# Mutating a nanobody against ribosomal protein uL22

The target was the bacterial large ribosomal subunit protein uL22: MEAICRARYLKISQKKMIRFINVVRGRRLDLVLEYLDTLPHKGAKYLAKALRSAYANLVNNKGSKAKMSEVFVKDIAVNQAFSLKRVMPRARGSADIIRRRFCSLYVVVSDELNSVKG

The starting nanobody, numbered sequentially along its chain like the target, was: QVQLVESGGGLVQSGDSLRLSCTASGRTLSNFLVGWYRQAPGKRRELVADINTNGGIAYADSVKGRFTISRDNTKDTVYLQMNSLKPEDTAVYYCNAGDLYYGDNYWGKGTQVTVSS

Modelled complex:
Amino acid sequence: MEAICRARYLKISQKKMIRFINVVRGRRLDLVLEYLDTLPHKGAKYLAKALRSAYANLVNNKGSKAKMSEVFVKDIAVNQAFSLKRVMPRARGSADIIRRRFCSLYVVVSDELNSVKG
Amino acid sequence: QVQLVESGGGLVQSGDSLRLSCTASGRTLSNFLVGWYRQAPGKRRELVADINTNGGIAYADSVKGRFTISRDNTKDTVYLQMNSLKPEDTAVYYCNAGDLYYGDNYWGKGTQVTVSS
């Protein structure tokens, strides 16, 4: 069995997220979540949340009996999303323009080892 | 840069034991997720065993009870003790190290394990 989670409009750039997903792909879900929970950055929090949602779908919607120790991160994909410009007021009558980048995240978890791709 | 070197592979008979080593150069492995993967001819690469930075361990069902992964941070080495080897364990074994803090991901070149009946 496998299940997905799609998380949209994450406040992190695609470029930064891609580096982290390459480490996680193909690994055991319980170990991945334990490691992500120790990291202080937003990318780890977004990824952990998405993986937990995919696991909940696997158990609740697909009916898997697998523990997290029997589940693998089958795949992760990150897509570019839109960006927003923000005006940040400054003293002395000037303003800065800052750019907020967003991405979307798609994760697949599986209770079958043979379905894992490297 | 980190380079991973696997060693300890070879040709053995069914029922024998081998110990694989994965040693890093350049950086310590203490902050890495480290795993052993294997690829038999014509098959996809599969996870064999994985060890977390906090010492959490996972095994593939096919090797549980026979294989043991361990870490020696003083030598920057991760071991895979393989007992009760079977011909089905014949494969190239690869070490993988991943660091989510920096997003680094490294593979070794692999070591051949061949188990004859």

All structures and binding effects described here were computed, so however believable they seem, none is a measurement.

## The CDR1 and CDR2 loops

The first variant, I51E/N54P in the binder's CDR2, scored below the starting design. Neither sequence could be placed reliably on the target, so there were no contacts to explain the difference. Both mutations were dropped.

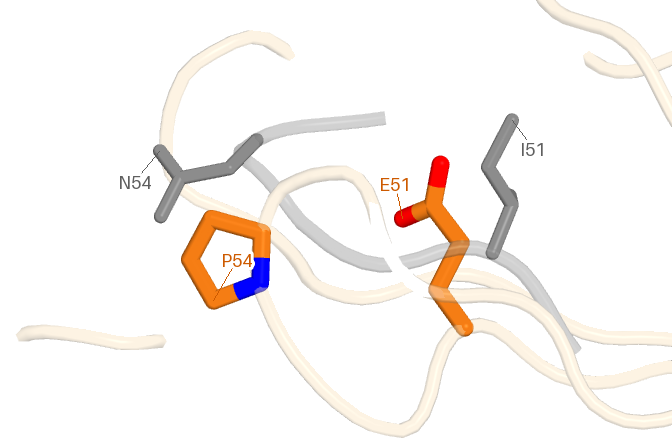
I51E/N54P with the old binder overlaid on the new pose, old side chains in gray and new ones in orange, and no target residue (blue in later views) near enough to be drawn. Only one of the repeated predictions is pictured each time, with dashes for its possible hydrogen bonds; some don't hold up in repeat predictions, and the text doesn't count them.

L33F, in CDR1, was predicted to boost binding and became the best design so far. A well-defined pose now emerged, with the binder's F33 nestled against target R27, L31, V32 and Y35. These residues offer a largely nonpolar surface, since even arginine has a hydrocarbon stem. A broad, flat ring probably covered that surface better than leucine could.

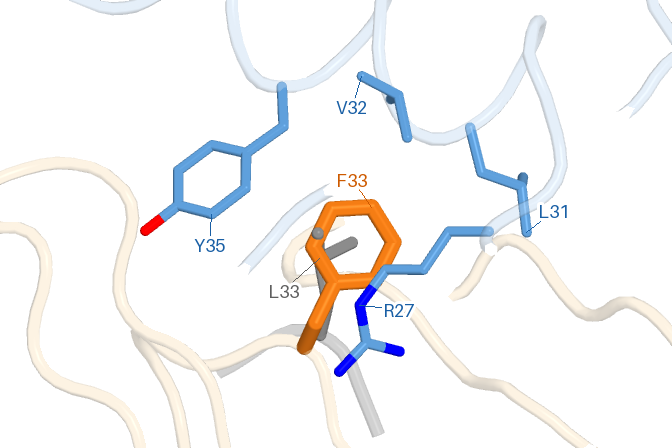
L33F with target R27, L31, V32 and Y35.

Added to F33, the CDR2 pair N54R/G56R was favored by the calculation and was carried forward. The binder's N54 had rested against target E34, and R54 kept that contact while adding a salt bridge. Its G56 had only grazed target L31, whereas R56 lay along that leucine and formed salt bridges with target D30 and E34. Positive side chains plausibly suited this acidic patch, even though R56 also came near the like-charged target R28. The gain could not be assigned to either arginine alone.

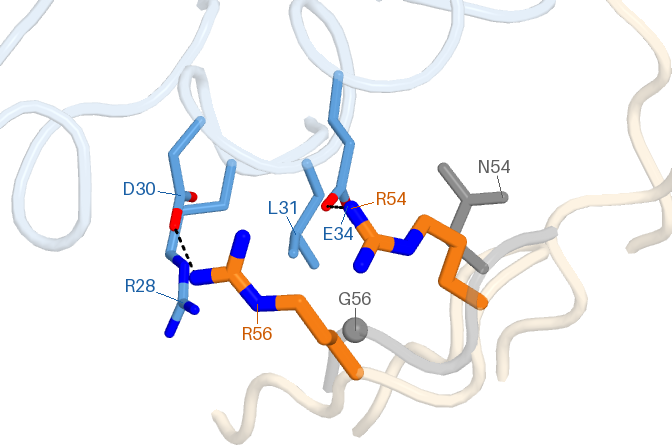
N54R/G56R with target R28, D30, L31 and E34.

R56N scored below that double-arginine design, and its pose was uncertain. Asparagine is short and neutral, so it could not reproduce the salt bridges to target D30 and E34. That loss may have contributed, although the earlier glycine had allowed a clear pose without them. R56 stayed.

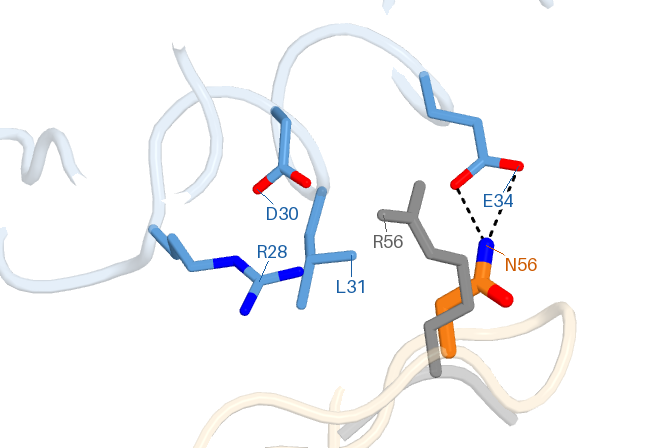
R56N with target R28, D30, L31 and E34.

## CDR3 and its partners in the other loops

The calculation strongly disfavored F33Y/D99Y, which was discarded. The binder's D99, in CDR3, had been hydrogen-bonded to target Y35, which F33 also touched, and the variant had no dependable pose. A hydroxyl on ring 33 may have been unwelcome in nonpolar surroundings, or a bulky tyrosine at 99 may have disrupted the hydrogen bond.

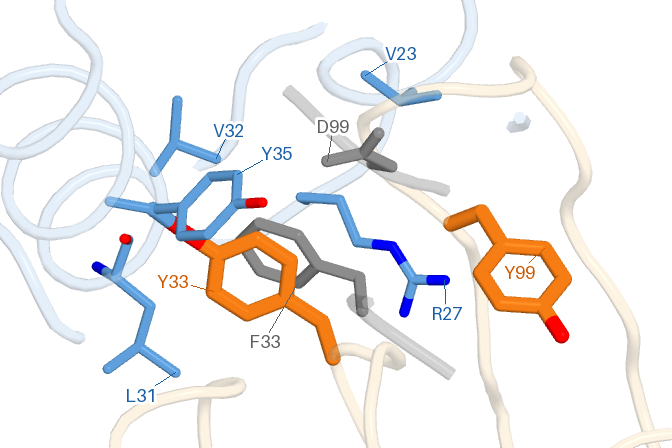
F33Y/D99Y with target V23, R27, L31, V32 and Y35.

A58L/N96I was expected to hurt considerably and was not kept. In the best design so far, the binder's A58 sat against target R28, and its N96 hydrogen-bonded to target R27. Leucine needs more room than alanine, and an isoleucine side chain cannot form hydrogen bonds. Either could explain why the complex was no longer modelled with confidence.

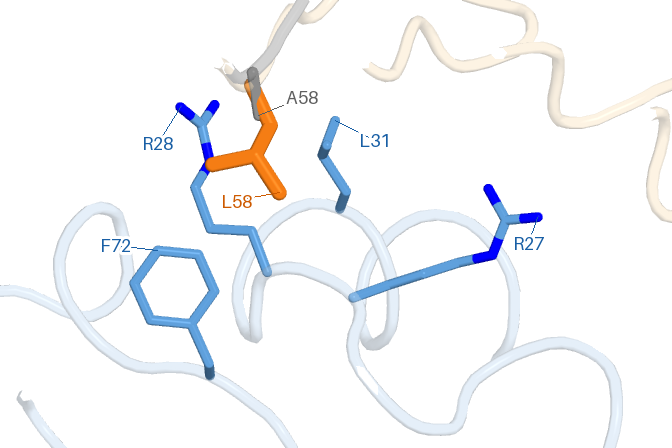
A58L, from the A58L/N96I variant, with target R27, R28, L31 and F72.

Within CDR3, L100Y/N105I scored far below the best design so far. The binder's L100 had been lodged among target F20, V23, V24, Y35 and L36, with backbone hydrogen bonds to target Y35 and H41. Its N105 had touched target V23 and hydrogen-bonded to the backbone of target N22. The variant lacked a trustworthy pose, perhaps because tyrosine fitted the hydrophobic pocket poorly or because isoleucine removed the polar contact. Both original residues remained.

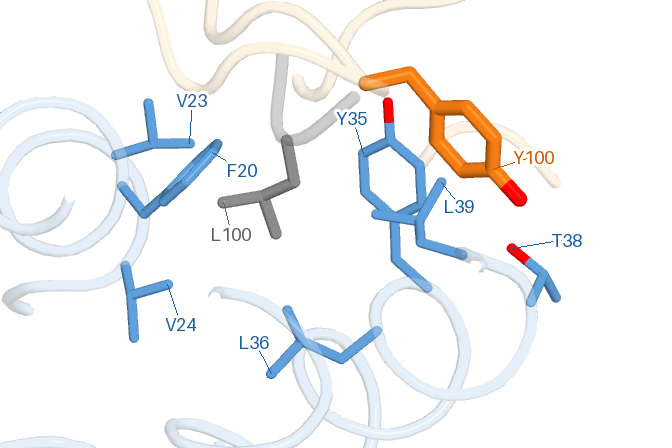
L100Y overlaid on the earlier design's pose, with target F20, V23, V24, Y35, L36, T38 and L39.

F33Y/L100I was predicted to diminish binding sharply and was also set aside. These conservative-looking mutations altered both the ring against target L31 and V32 and the leucine against target F20, V23 and V24, and no clear pose survived. Isoleucine is as large as leucine but branches closer to the backbone, which can matter in a snug pocket. The hydroxyl of Y33 was an equally possible cause.

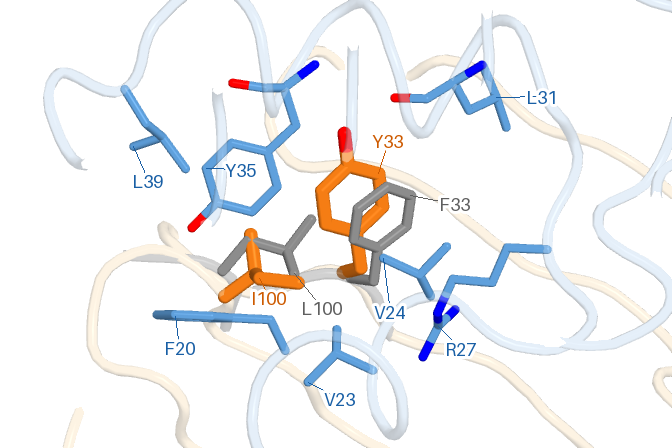
F33Y/L100I overlaid on the earlier design's pose, with target F20, V23, V24, R27, L31, Y35 and L39.

F33E/A58D was heavily disfavored by the calculation, so F33 and A58 were retained. They had been in contact with target R27 and R28, respectively, and acids might seem natural partners for those arginines. However, both contacts had been nonpolar packing, and the variant could not be positioned with any certainty. Burying a charge is costly unless it meets its partner in the right geometry, which may not have been possible here.

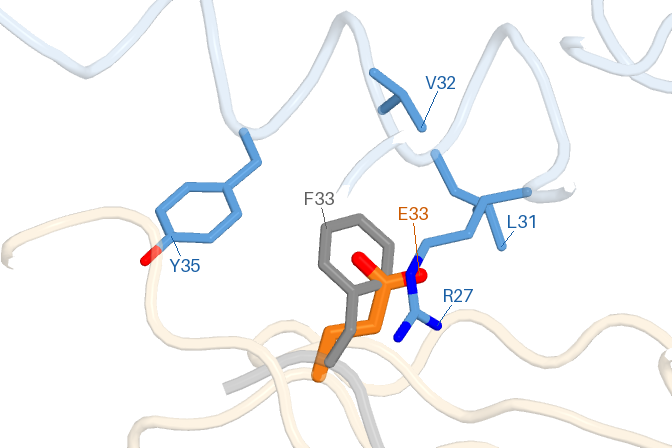
F33E overlaid on the earlier design's pose, with target R27, L31, V32 and Y35.

## Polar contacts along CDR2

On its own, N52R scored well below the best design so far and was rejected. The binder's N52 had touched target L31 and hydrogen-bonded to target E34, while the arginine variant had no reliable pose. A nearby acid was evidently not enough to make another positive charge useful. With the binder's R54 and R56 already engaging that glutamate, a third arginine may have concentrated too much charge in one place.

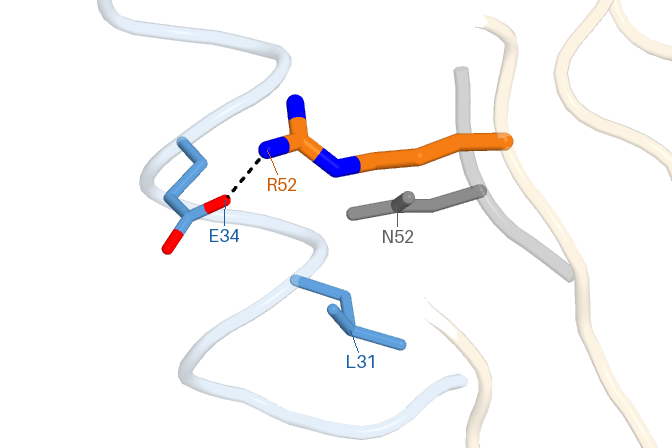
N52R with target L31 and E34.

D50S was expected to hurt badly, and the aspartate stayed. The binder's D50 had formed a salt bridge with target R27, which the shorter, uncharged serine could not replace, and the pose became uncertain. Because this mutation came alone, it was good evidence that the predicted interface relied on D50, most likely for its charge.

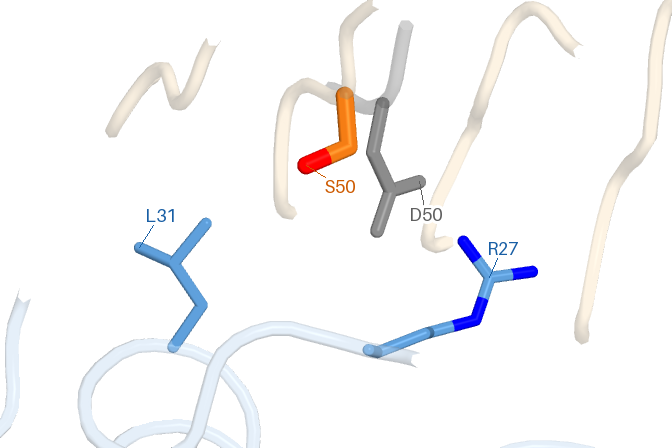
D50S with target R27 and L31.

The calculation also disfavored R56Y, which left no well-defined complex and was dropped. Tyrosine could in principle have covered target L31 and avoided repelling target R28, but it offered no charge to target D30 or E34. Together with R56N, this suggested that arginine's mix of reach and positive charge served this design better than either neutral replacement.

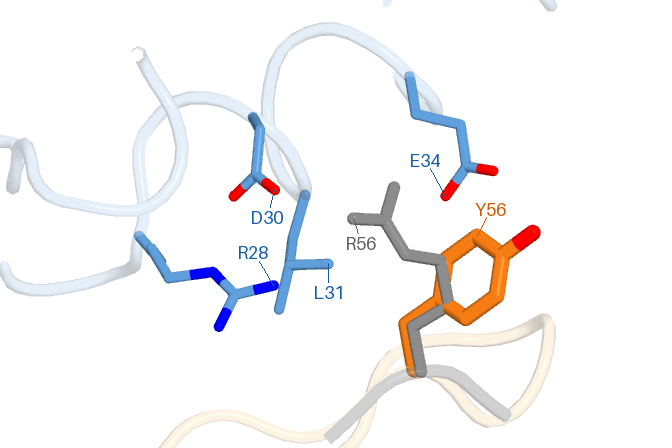
R56Y with target R28, D30, L31 and E34.

## The hydrophobic contacts of CDR1 and CDR3

F33V/N96T was predicted to diminish binding greatly and went no further. Both original binder residues had met target R27, F33 through packing and N96 through a hydrogen bond. Valine covers much less surface than phenylalanine, and threonine has a shorter reach than asparagine. The absence of a credible pose might have reflected either shortfall.

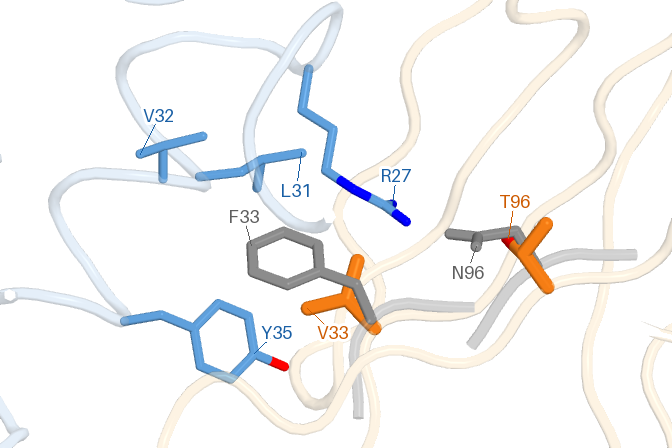
F33V/N96T with target R27, L31, V32 and Y35.

I57E/L100F scored far beneath the best design so far, again without a dependable pose, and was not adopted. The binder's I57 had only brushed target R28, whereas L100 had filled the pocket around target F20, V23 and V24. That made the larger ring at 100 the more obvious suspect, though the new charge at 57 could not be excluded. Tyrosine, isoleucine and phenylalanine had now all fared poorly at 100, each alongside another mutation.

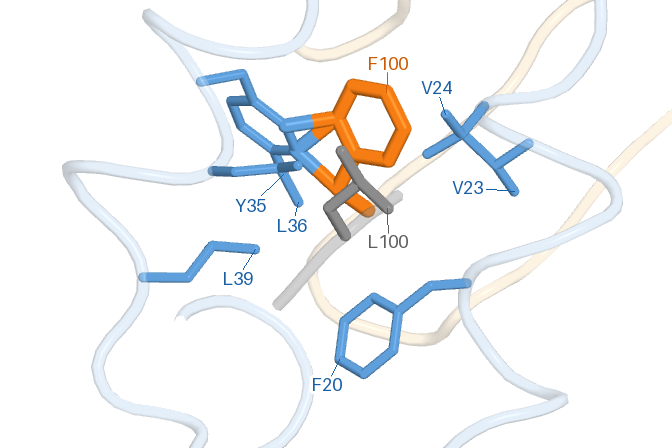
L100F, from the I57E/L100F variant, with target F20, V23, V24, Y35, L36 and L39.

## The tip of CDR2

N52Y was expected to help and became the best design so far. The binder's Y52 gave up asparagine's contacts with target L31 and E34 and leaned against target Y35 instead. Meanwhile, the binder's T53 lost its contact with that tyrosine, and R54 no longer rested against target E34. Contact between the two aromatic side chains may have compensated, but the contacts alone did not clearly account for the gain.

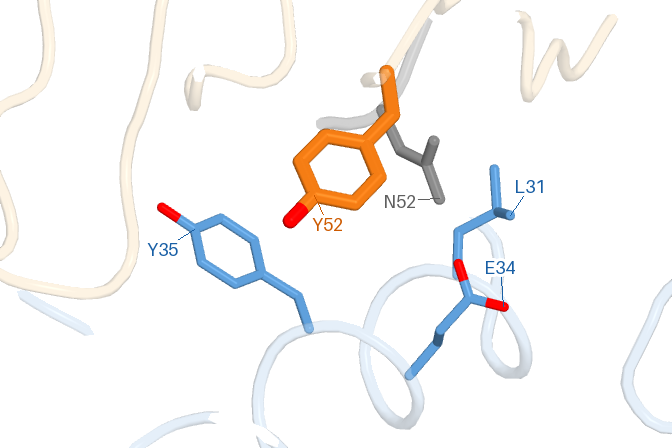
N52Y with target L31, E34 and Y35.

Made from that design, Y52N/T53P was strongly favored by the calculation and was carried forward. The restored N52 touched target L31 and hydrogen-bonded to both its backbone and target E34. P53 settled against target Y35, where the preceding T53 had made no lasting contact. Elsewhere, the binder's D50 gained a contact with target L31 and R54 re-engaged target E34, salt bridge included, while the binder's N31 and L100 lost backbone hydrogen bonds to target Y35.

Since position 52 had simply reverted, this variant differed from the earlier double-arginine design only by T53P, which pointed to the proline as the source of the gain over that design. Proline restricts the backbone and packs well against aromatic rings, so it may have both steadied the loop and covered target Y35.

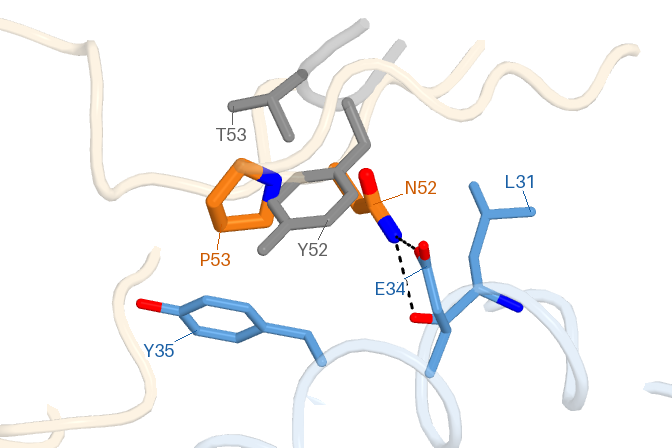
Y52N/T53P with target L31, E34 and Y35.

N52F/G103S scored far below the proline design, had no reliable pose and was discarded. Phenylalanine could not make the hydrogen bonds of the binder's N52, and its ring may have competed with P53 for target Y35. In CDR3, G103 had only skimmed target R19, F20 and V23, but glycine can permit backbone shapes that serine resists. Since tyrosine had helped at 52 earlier, ring size alone was an unconvincing explanation.

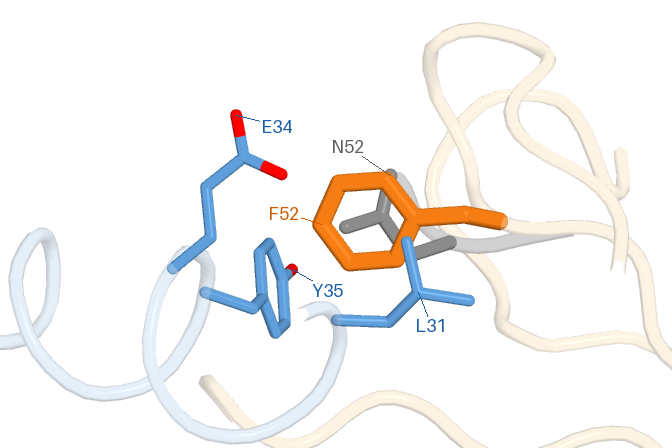
N52F, from the N52F/G103S variant, with target L31, E34 and Y35.

N52L/G103S was likewise predicted to diminish binding severely and was not retained. Leucine is close to asparagine in size but could not hydrogen-bond to target L31 or E34, and the pose was again unresolved. Both this variant and the previous one carried G103S, so the serine could have been responsible for either result.

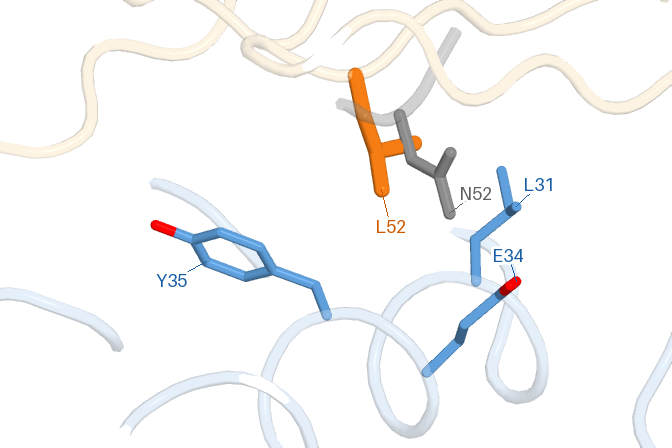
N52L, from the N52L/G103S variant, with target L31, E34 and Y35.

## What the target wants from a binder

The best design overall carried L33F/T53P/N54R/G56R and had this sequence: QVQLVESGGGLVQSGDSLRLSCTASGRTLSNFFVGWYRQAPGKRRELVADINPRGRIAYADSVKGRFTISRDNTKDTVYLQMNSLKPEDTAVYYCNAGDLYYGDNYWGKGTQVTVSS

It scored far above the starting nanobody, and its interface was modelled with confidence.

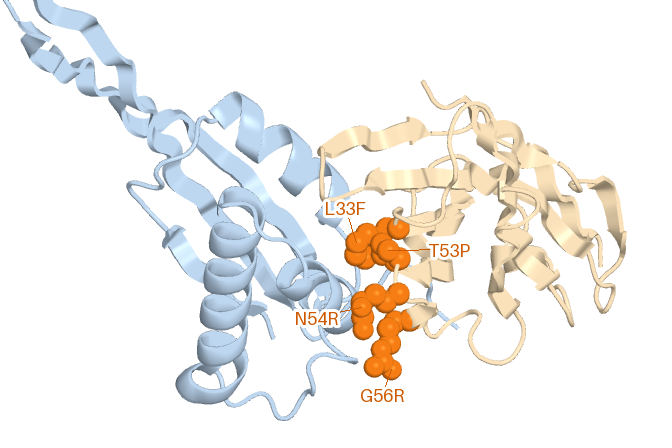
The whole final complex, with the target in pale blue, the binder in pale orange and the side chains that differ from the start as orange spheres.

The predictions favored nonpolar side chains of particular shapes at the center of the interface. The binder's F33 covered target R27, L31, V32 and Y35, its P53 lay against target Y35, and its L100 occupied the pocket lined by target F20, V23, V24, Y35 and L36. A small A58 fitted beside target R28 and L31, and Y101 met target L39 and P40.

Around that center, they favored well-placed polar partners: the binder's D50 and N96 for target R27, N52 and R54 for target E34, and D104 for target R19, although D104 was never varied. Arginine was also preferred at 56, but in the final model it only lay against target L31, so its earlier salt bridges could not be considered essential.

The clearest things to avoid, according to the single-mutation predictions, were serine at 50, arginine at 52, and asparagine or tyrosine at 56. Replacing F33 or L100, or changing A58, N96 or G103, was also strongly disfavored, though only ever in paired mutations. Throughout, the calculation favored side chains that suited the local shape as well as the charge, and neither extra bulk nor an opposite charge nearby was sufficient alone.